Sequence changes in an antibody Fv modelled against human PPT2

The target was human PPT2, a lysosomal thioesterase. The site considered here comprised several helices and neighbouring loops, with a mixture of nonpolar, polar and charged side chains. All structures and binding outcomes were computational predictions, and none came from an assay.

The target sequence was: SYKPVIVVHGLFDSSYSFRHLLEYINETHPGTVVTVLDLFDGRESLRPLWEQVQGFREAVVPIMAKAPQGVHLICYSQGGLVCRALLSVMDDHNVDSFISLSSPQMGQYGDTDYLKWLFPTSMRSNLYRICYSPWGQEFSICNYWHDPHHDDLYLNASSFLALINGERDHPNATVWRKNFLRVGHLVLIGGPDDGVITPWQSSFFGFYDANETVLEMEEQLVYLRDSFGLKTLLARGAIVRCPMAGISHTAWHSNRTLYETCIEPWLS

The starting antibody Fv was: VH: QVQLVQSGAEVKKPGSSVKVSCKASGGTFSDYAISWVRQAPGQGLEYLGYIIPIFGTANYNEKFKGRVTITADKSTSTAYMELSSLRSEDTAVYYCARQDYDYLWGSFDYWGQGTMVTVSS VL: DVVMTQSPLSLPVTLGQPASISCRSSQSLVYSDGNTYLNWFQQRPGQSPRRLIYKVSNRDSGVPDRFSGSGSGTDFTLKISRVEAEDVGVYYCMQGTHWPYTFGQGTKLEIK

Residues were numbered sequentially along each chain, rather than by an antibody convention. Each design was made from, and compared with, the best one so far, termed the reference. The first reference was the starting Fv, which could not be placed reliably on PPT2.

Predicted binding by the heavy-chain Q99G, D100E and L104I variant far surpassed that of the reference. The Fv now adopted a defined pose, although none of these CDR-H3 residues made a persistent target contact. An indirect effect on loop shape was plausible, but the contacts did not explain the gain. All three changes were carried forward.

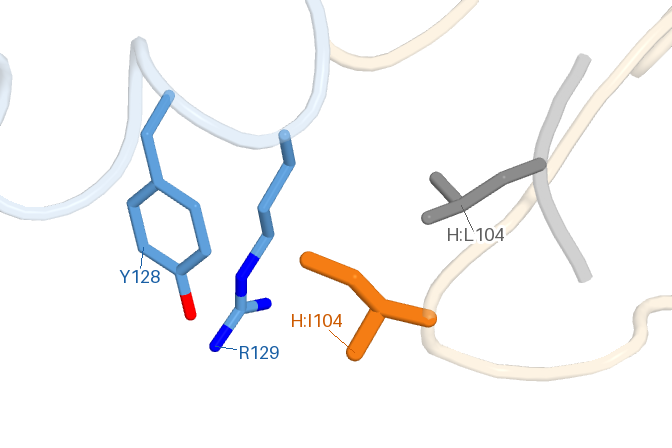
Heavy-chain L104I is shown near target Y128 and R129, with the old binder overlaid on the new pose, the old side chain gray, the new orange and target residues blue. Dashes in these pictures mark polar contacts in a single prediction; the text counts only contacts that most of the models share.

A design combining heavy-chain Y101F and G106Y with light-chain S32R and Y101R was set against the reference, and its computed binding was far inferior. Light-chain S32 and Y101 had hydrogen-bonded to the backbones of target N156 and W135, respectively. The variant had no reliable pose, so the loss could not be traced to any one change.

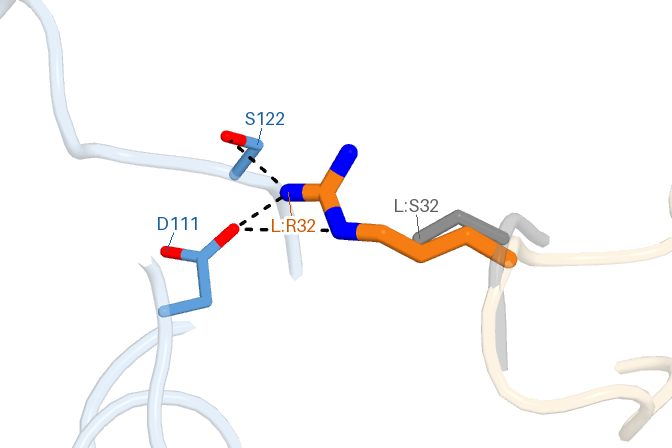
Light-chain S32R is shown with target D111 and S122, the old binder overlaid on the new pose.

The binder with light-chain D33H and Y37F was predicted to underperform the reference severely. The aspartate had rested against target N156 and the tyrosine against target P134, and no dependable pose remained after their replacement. The acidic group or the hydroxyl may have helped to organize CDR-L1.

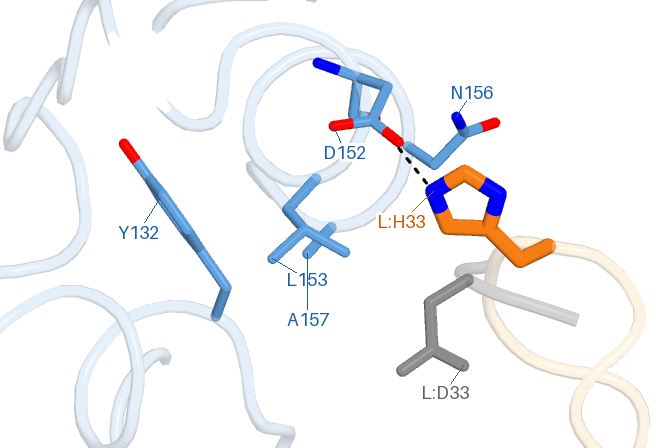
Light-chain D33H is shown among target Y132, D152, L153, N156 and A157.

With heavy-chain Y101F, D102E and G106Y and light-chain Y31W and Y101R, modelled binding trailed far behind that of the reference. Heavy-chain E102 gained a salt bridge to target R129, and heavy-chain Y106 reached target S133 and W135. However, the pose shifted, heavy-chain Y50 and light-chain residue 101 lost their hydrogen bonds to the target W135 backbone, and heavy-chain I52 and I54 left target I130 and F119. These losses apparently outweighed the additions.

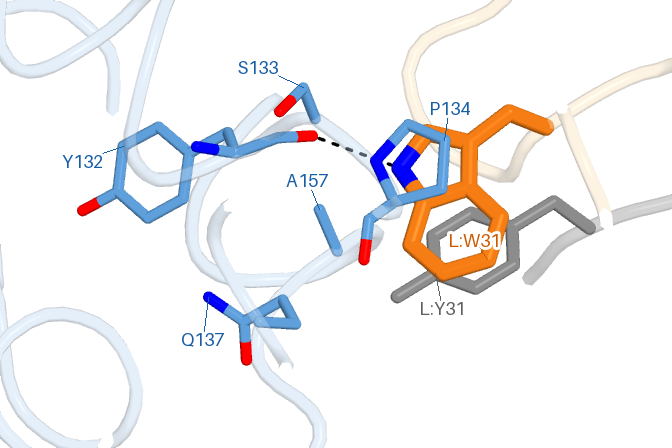
Light-chain Y31W is shown beside target Y132, S133 and P134.

When heavy-chain T57A with light-chain Y31W and S32R was set against the reference, its predicted binding was superior. The larger tryptophan ring kept the tyrosine's contacts with target S133 and P134 and added Y132, Q137 and A157. The arginine lay along target N156, A157 and S159, hydrogen-bonding to the backbone of A157 instead of N156, despite the like charge of target R168 nearby. The alanine retained contact with target L46 and F139. Broader coverage by CDR-L1 probably helped, and this design became the reference.

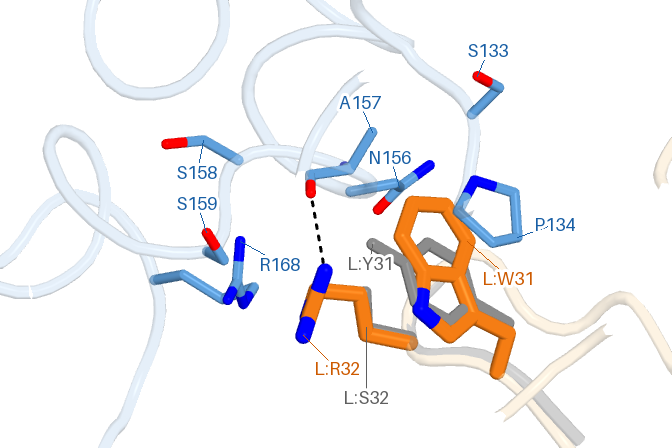
Light-chain Y31W and S32R are shown with target S133, P134, N156, A157, S159 and R168.

The binder with heavy-chain G56E and Y101F was expected to underperform the reference slightly. The glutamate traded glycine's backbone hydrogen bond to target R43 for a salt bridge, and the phenylalanine reached beyond target I130 to M123 and R129. Heavy-chain I52 and I54, however, lost contact with target I130, which may have offset those gains.

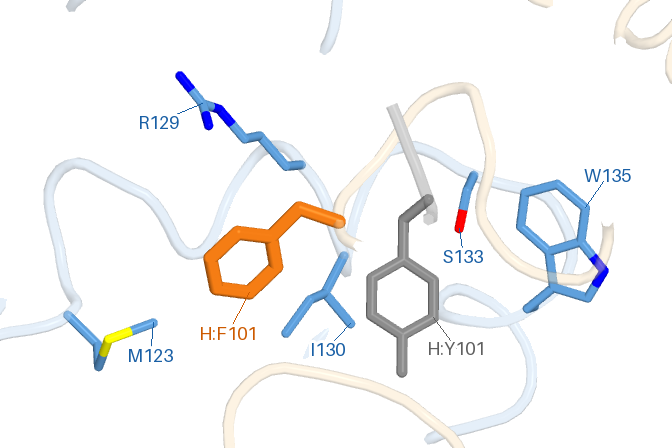
Heavy-chain Y101F is shown near target M123, R129 and I130.

Computed binding by the variant carrying heavy-chain G99V and Y110V and light-chain Y101R surpassed that of the reference. V99 packed against target W135, which glycine had only grazed, and heavy-chain Y47 and S107 joined it; heavy-chain position 110 stayed out of contact. The arginine gave up tyrosine's hydrogen bond to the target backbone, but still lay against W135 and formed a salt bridge with target E138. Having also appeared in much poorer designs, it seemed to depend on its accompanying changes. All three were retained.

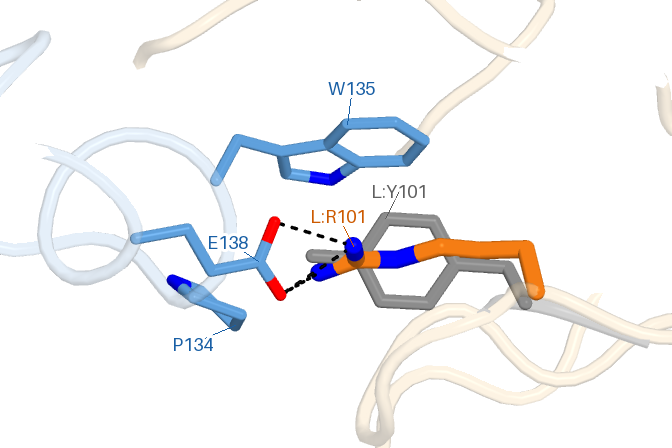
Light-chain Y101R is shown with target P134, W135 and E138.

Heavy-chain G106Y alone was compared with the new reference, and its predicted binding was indistinguishable. Where glycine had made no lasting contact, tyrosine covered target S133, P134 and W135 and hydrogen-bonded to the R129 backbone. Losses elsewhere, including the packing of heavy-chain S107 against target W135, may have cancelled the benefit. The change was not kept.

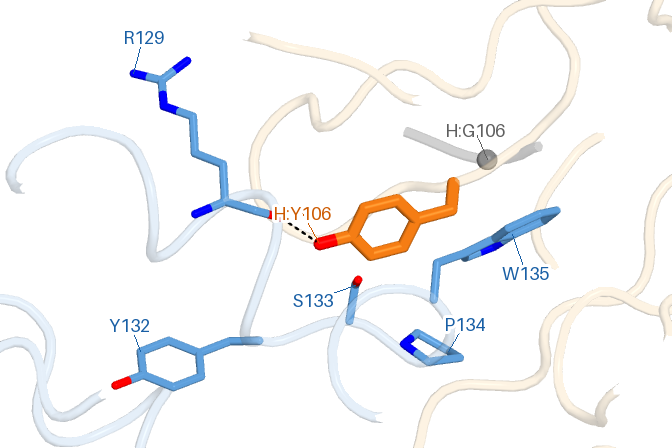
Heavy-chain G106Y is shown with target R129, S133, P134 and W135.

The binder with heavy-chain G27Y and G106Y underperformed the reference in the predictions. Y106 again met target S133, P134 and W135, this time bonding to the Y132 backbone, while heavy-chain position 27 had no stable contact before or after. Comparison with the preceding design implicated G27Y, perhaps through lost CDR-H1 flexibility.

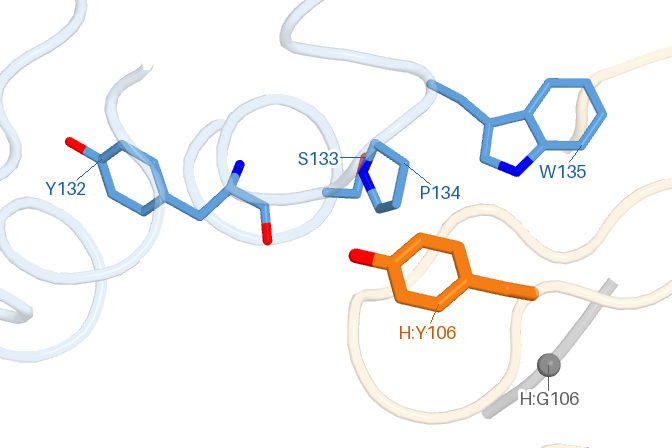
Heavy-chain G106Y is shown with target Y132, S133, P134 and W135.

Modelled binding by the heavy-chain D31S and I104G variant resembled that of the reference, which remained in place. Neither position engaged the target consistently in either form. Contacts shifted elsewhere, with heavy-chain I54 exchanging target M123 for L115, to no evident advantage.

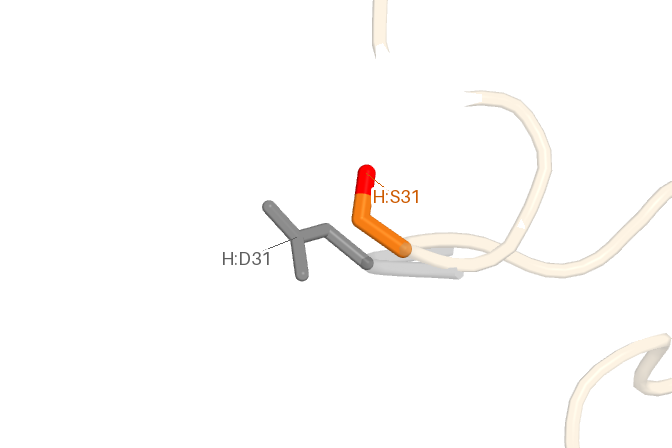
Heavy-chain D31S is shown, with no target residue close enough to be drawn.

The heavy-chain D102K and Y103E variant was set against the reference, and its computed binding was about equal. Lysine gave up the salt bridge to target R129 but kept in touch through packing and a backbone hydrogen bond, while glutamate lost tyrosine's contact with target L153. Neither original interaction therefore seemed essential. The reference was unchanged.

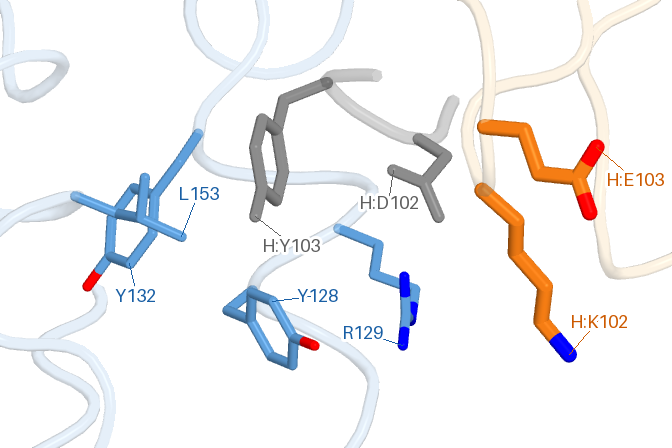
Heavy-chain D102K and Y103E are shown with target Y128, R129, Y132 and L153.

The binder with heavy-chain D31S, A57G and Y101F was predicted to outbind the reference. Whereas tyrosine had contacted only target I130, phenylalanine also met R129, S133 and W135, perhaps settling more easily without a hydroxyl to accommodate. The serine and glycine touched the target only lightly, but heavy-chain T28, S30 and I54 gained contacts with target F119, L118 and L115, respectively. The changes were carried forward together.

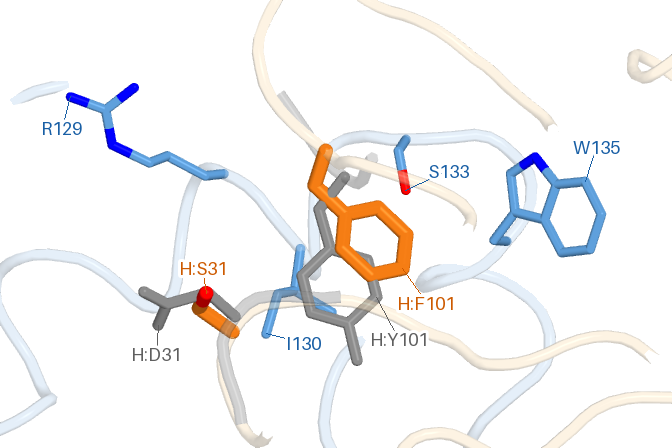
Heavy-chain Y101F and D31S are shown with target R129, I130, S133 and W135.

Predicted binding by the heavy-chain G57A revertant trailed that of the reference. Alanine packed more fully than glycine against target L46 and F139, yet heavy-chain T28 lost target F119, and heavy-chain S30 lost both L118 and F119. This single change isolated a preference for glycine, suggesting that even a methyl group could alter how the heavy chain was seated.

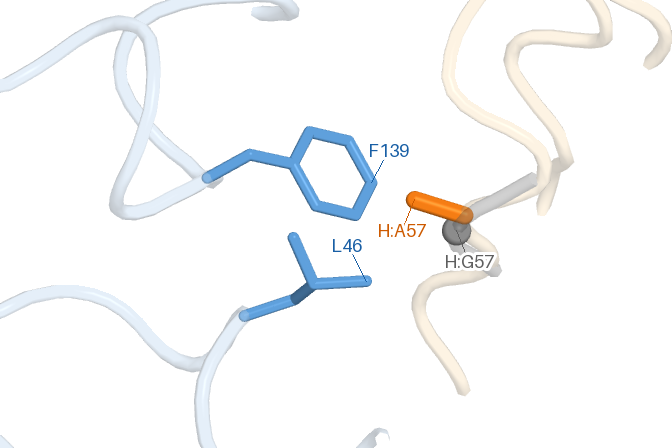
Heavy-chain G57A is shown beside target L46 and F139.

A design with heavy-chain I52E and G57V and light-chain R32H was compared with the reference, and its modelled binding was far inferior. No credible pose was obtained. Possible causes included a charge where isoleucine had met nonpolar target I130 and F139, branched bulk in place of glycine, and the loss of arginine's reach toward target A157 and S159.

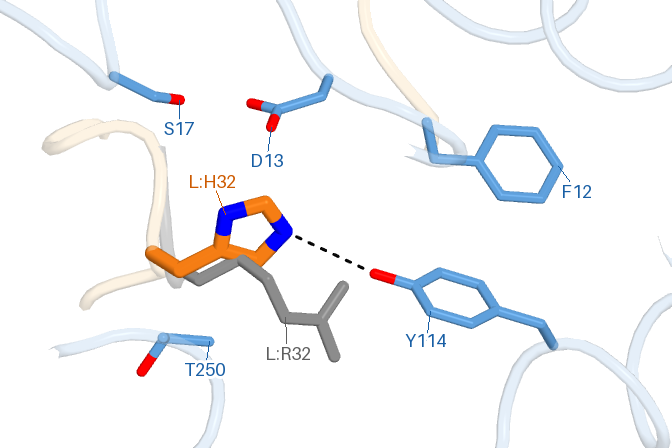
Light-chain R32H is shown with target F12, D13, S17, Y114 and T250, the old binder overlaid on the new pose.

The binder with heavy-chain G57A and S107G and light-chain N39Y was expected to underperform the reference. S107G removed a hydrogen bond to target W135, which the new tyrosine merely brushed. Heavy-chain T28 and S30 again lost their hold around target L118 and F119, so G57A alone might have accounted for the decline.

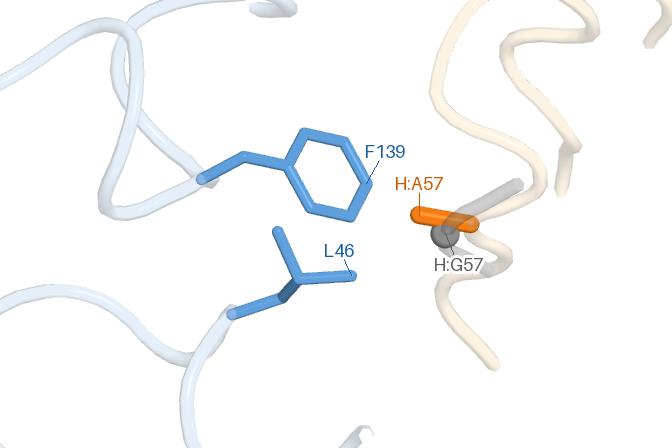
Heavy-chain G57A is shown with target L46 and F139.

Computed binding by the heavy-chain E62D variant resembled that of the reference. This framework change shortened the side chain but preserved its charge, and neither residue made sustained contact with PPT2, consistent with the lack of effect. It was not adopted.

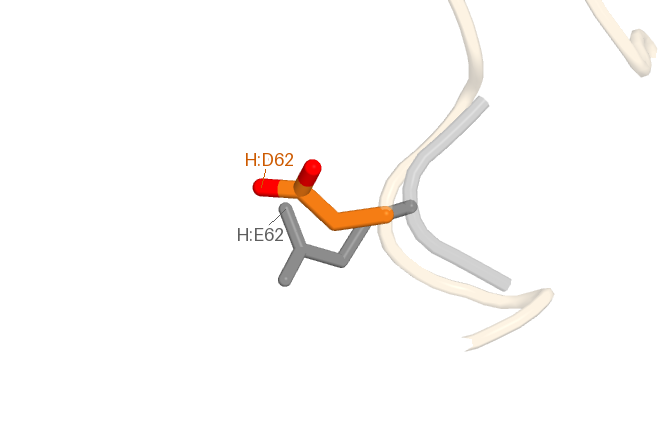
Heavy-chain E62D is shown, with no target residue near enough to appear.

Heavy-chain D102E was set against the reference, and its predicted binding was indistinguishable. The longer glutamate rested against target R129 without forming aspartate's salt bridge, again suggesting that this charge pair contributed little. Aspartate was retained.

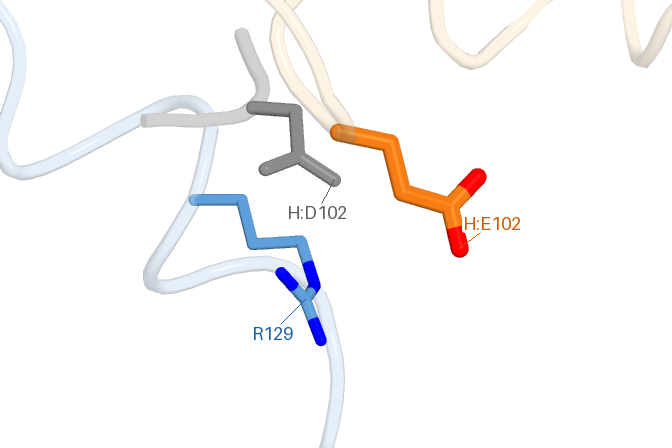
Heavy-chain D102E is shown beside target R129.

The best design overall was thus the one that added heavy-chain D31S, A57G and Y101F, and its predicted binding far exceeded that of the starting Fv. Relative to the start, it carried heavy-chain D31S, T57G, Q99V, D100E, Y101F, L104I and Y110V, and light-chain Y31W, S32R and Y101R.

Its sequence was: VH: QVQLVQSGAEVKKPGSSVKVSCKASGGTFSSYAISWVRQAPGQGLEYLGYIIPIFGGANYNEKFKGRVTITADKSTSTAYMELSSLRSEDTAVYYCARVEFDYIWGSFDVWGQGTMVTVSS VL: DVVMTQSPLSLPVTLGQPASISCRSSQSLVWRDGNTYLNWFQQRPGQSPRRLIYKVSNRDSGVPDRFSGSGSGTDFTLKISRVEAEDVGVYYCMQGTHWPRTFGQGTKLEIK

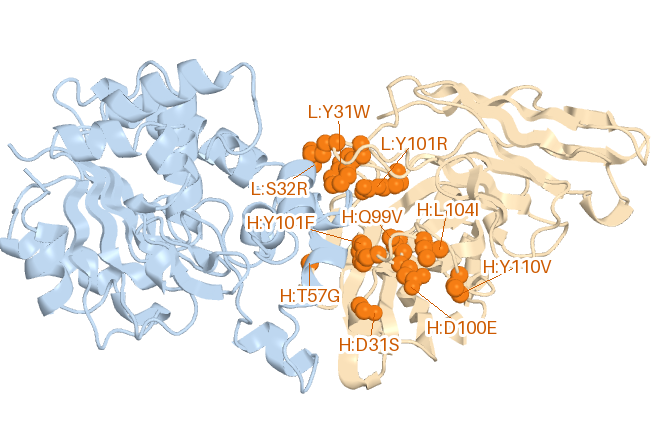
The whole final complex is shown with the target pale blue, the binder pale orange and side chains differing from the start as orange spheres.

Taken together, the predictions favored a binder that surrounded target W135 with aromatic and nonpolar side chains, supplied by heavy-chain Y47, Y50, V99, F101 and F108. Heavy-chain S107 added a hydrogen bond, and light-chain R101 both lay against W135 and paired with target E138. Hydrophobic heavy-chain I52, I54 and F55 covered the patch containing target L115, L118, F119, I130 and F139, with heavy-chain T28 and S30 at its edge. On the light chain, the favored combination placed aromatic W31 and Y37 against target P134 and the long R32 side chain beside target A157, although these contributions were never isolated.

The clearest single preference was for glycine at heavy-chain position 57, whereas heavy-chain positions 62 and 102 tolerated the replacements examined singly. The predictions disfavored added bulk at heavy-chain position 57 and probably 27, as well as combinations that put a charge at heavy-chain 52 or replaced light-chain D33 and Y37. An extra ring or salt bridge often brought no predicted gain when established packing was lost elsewhere.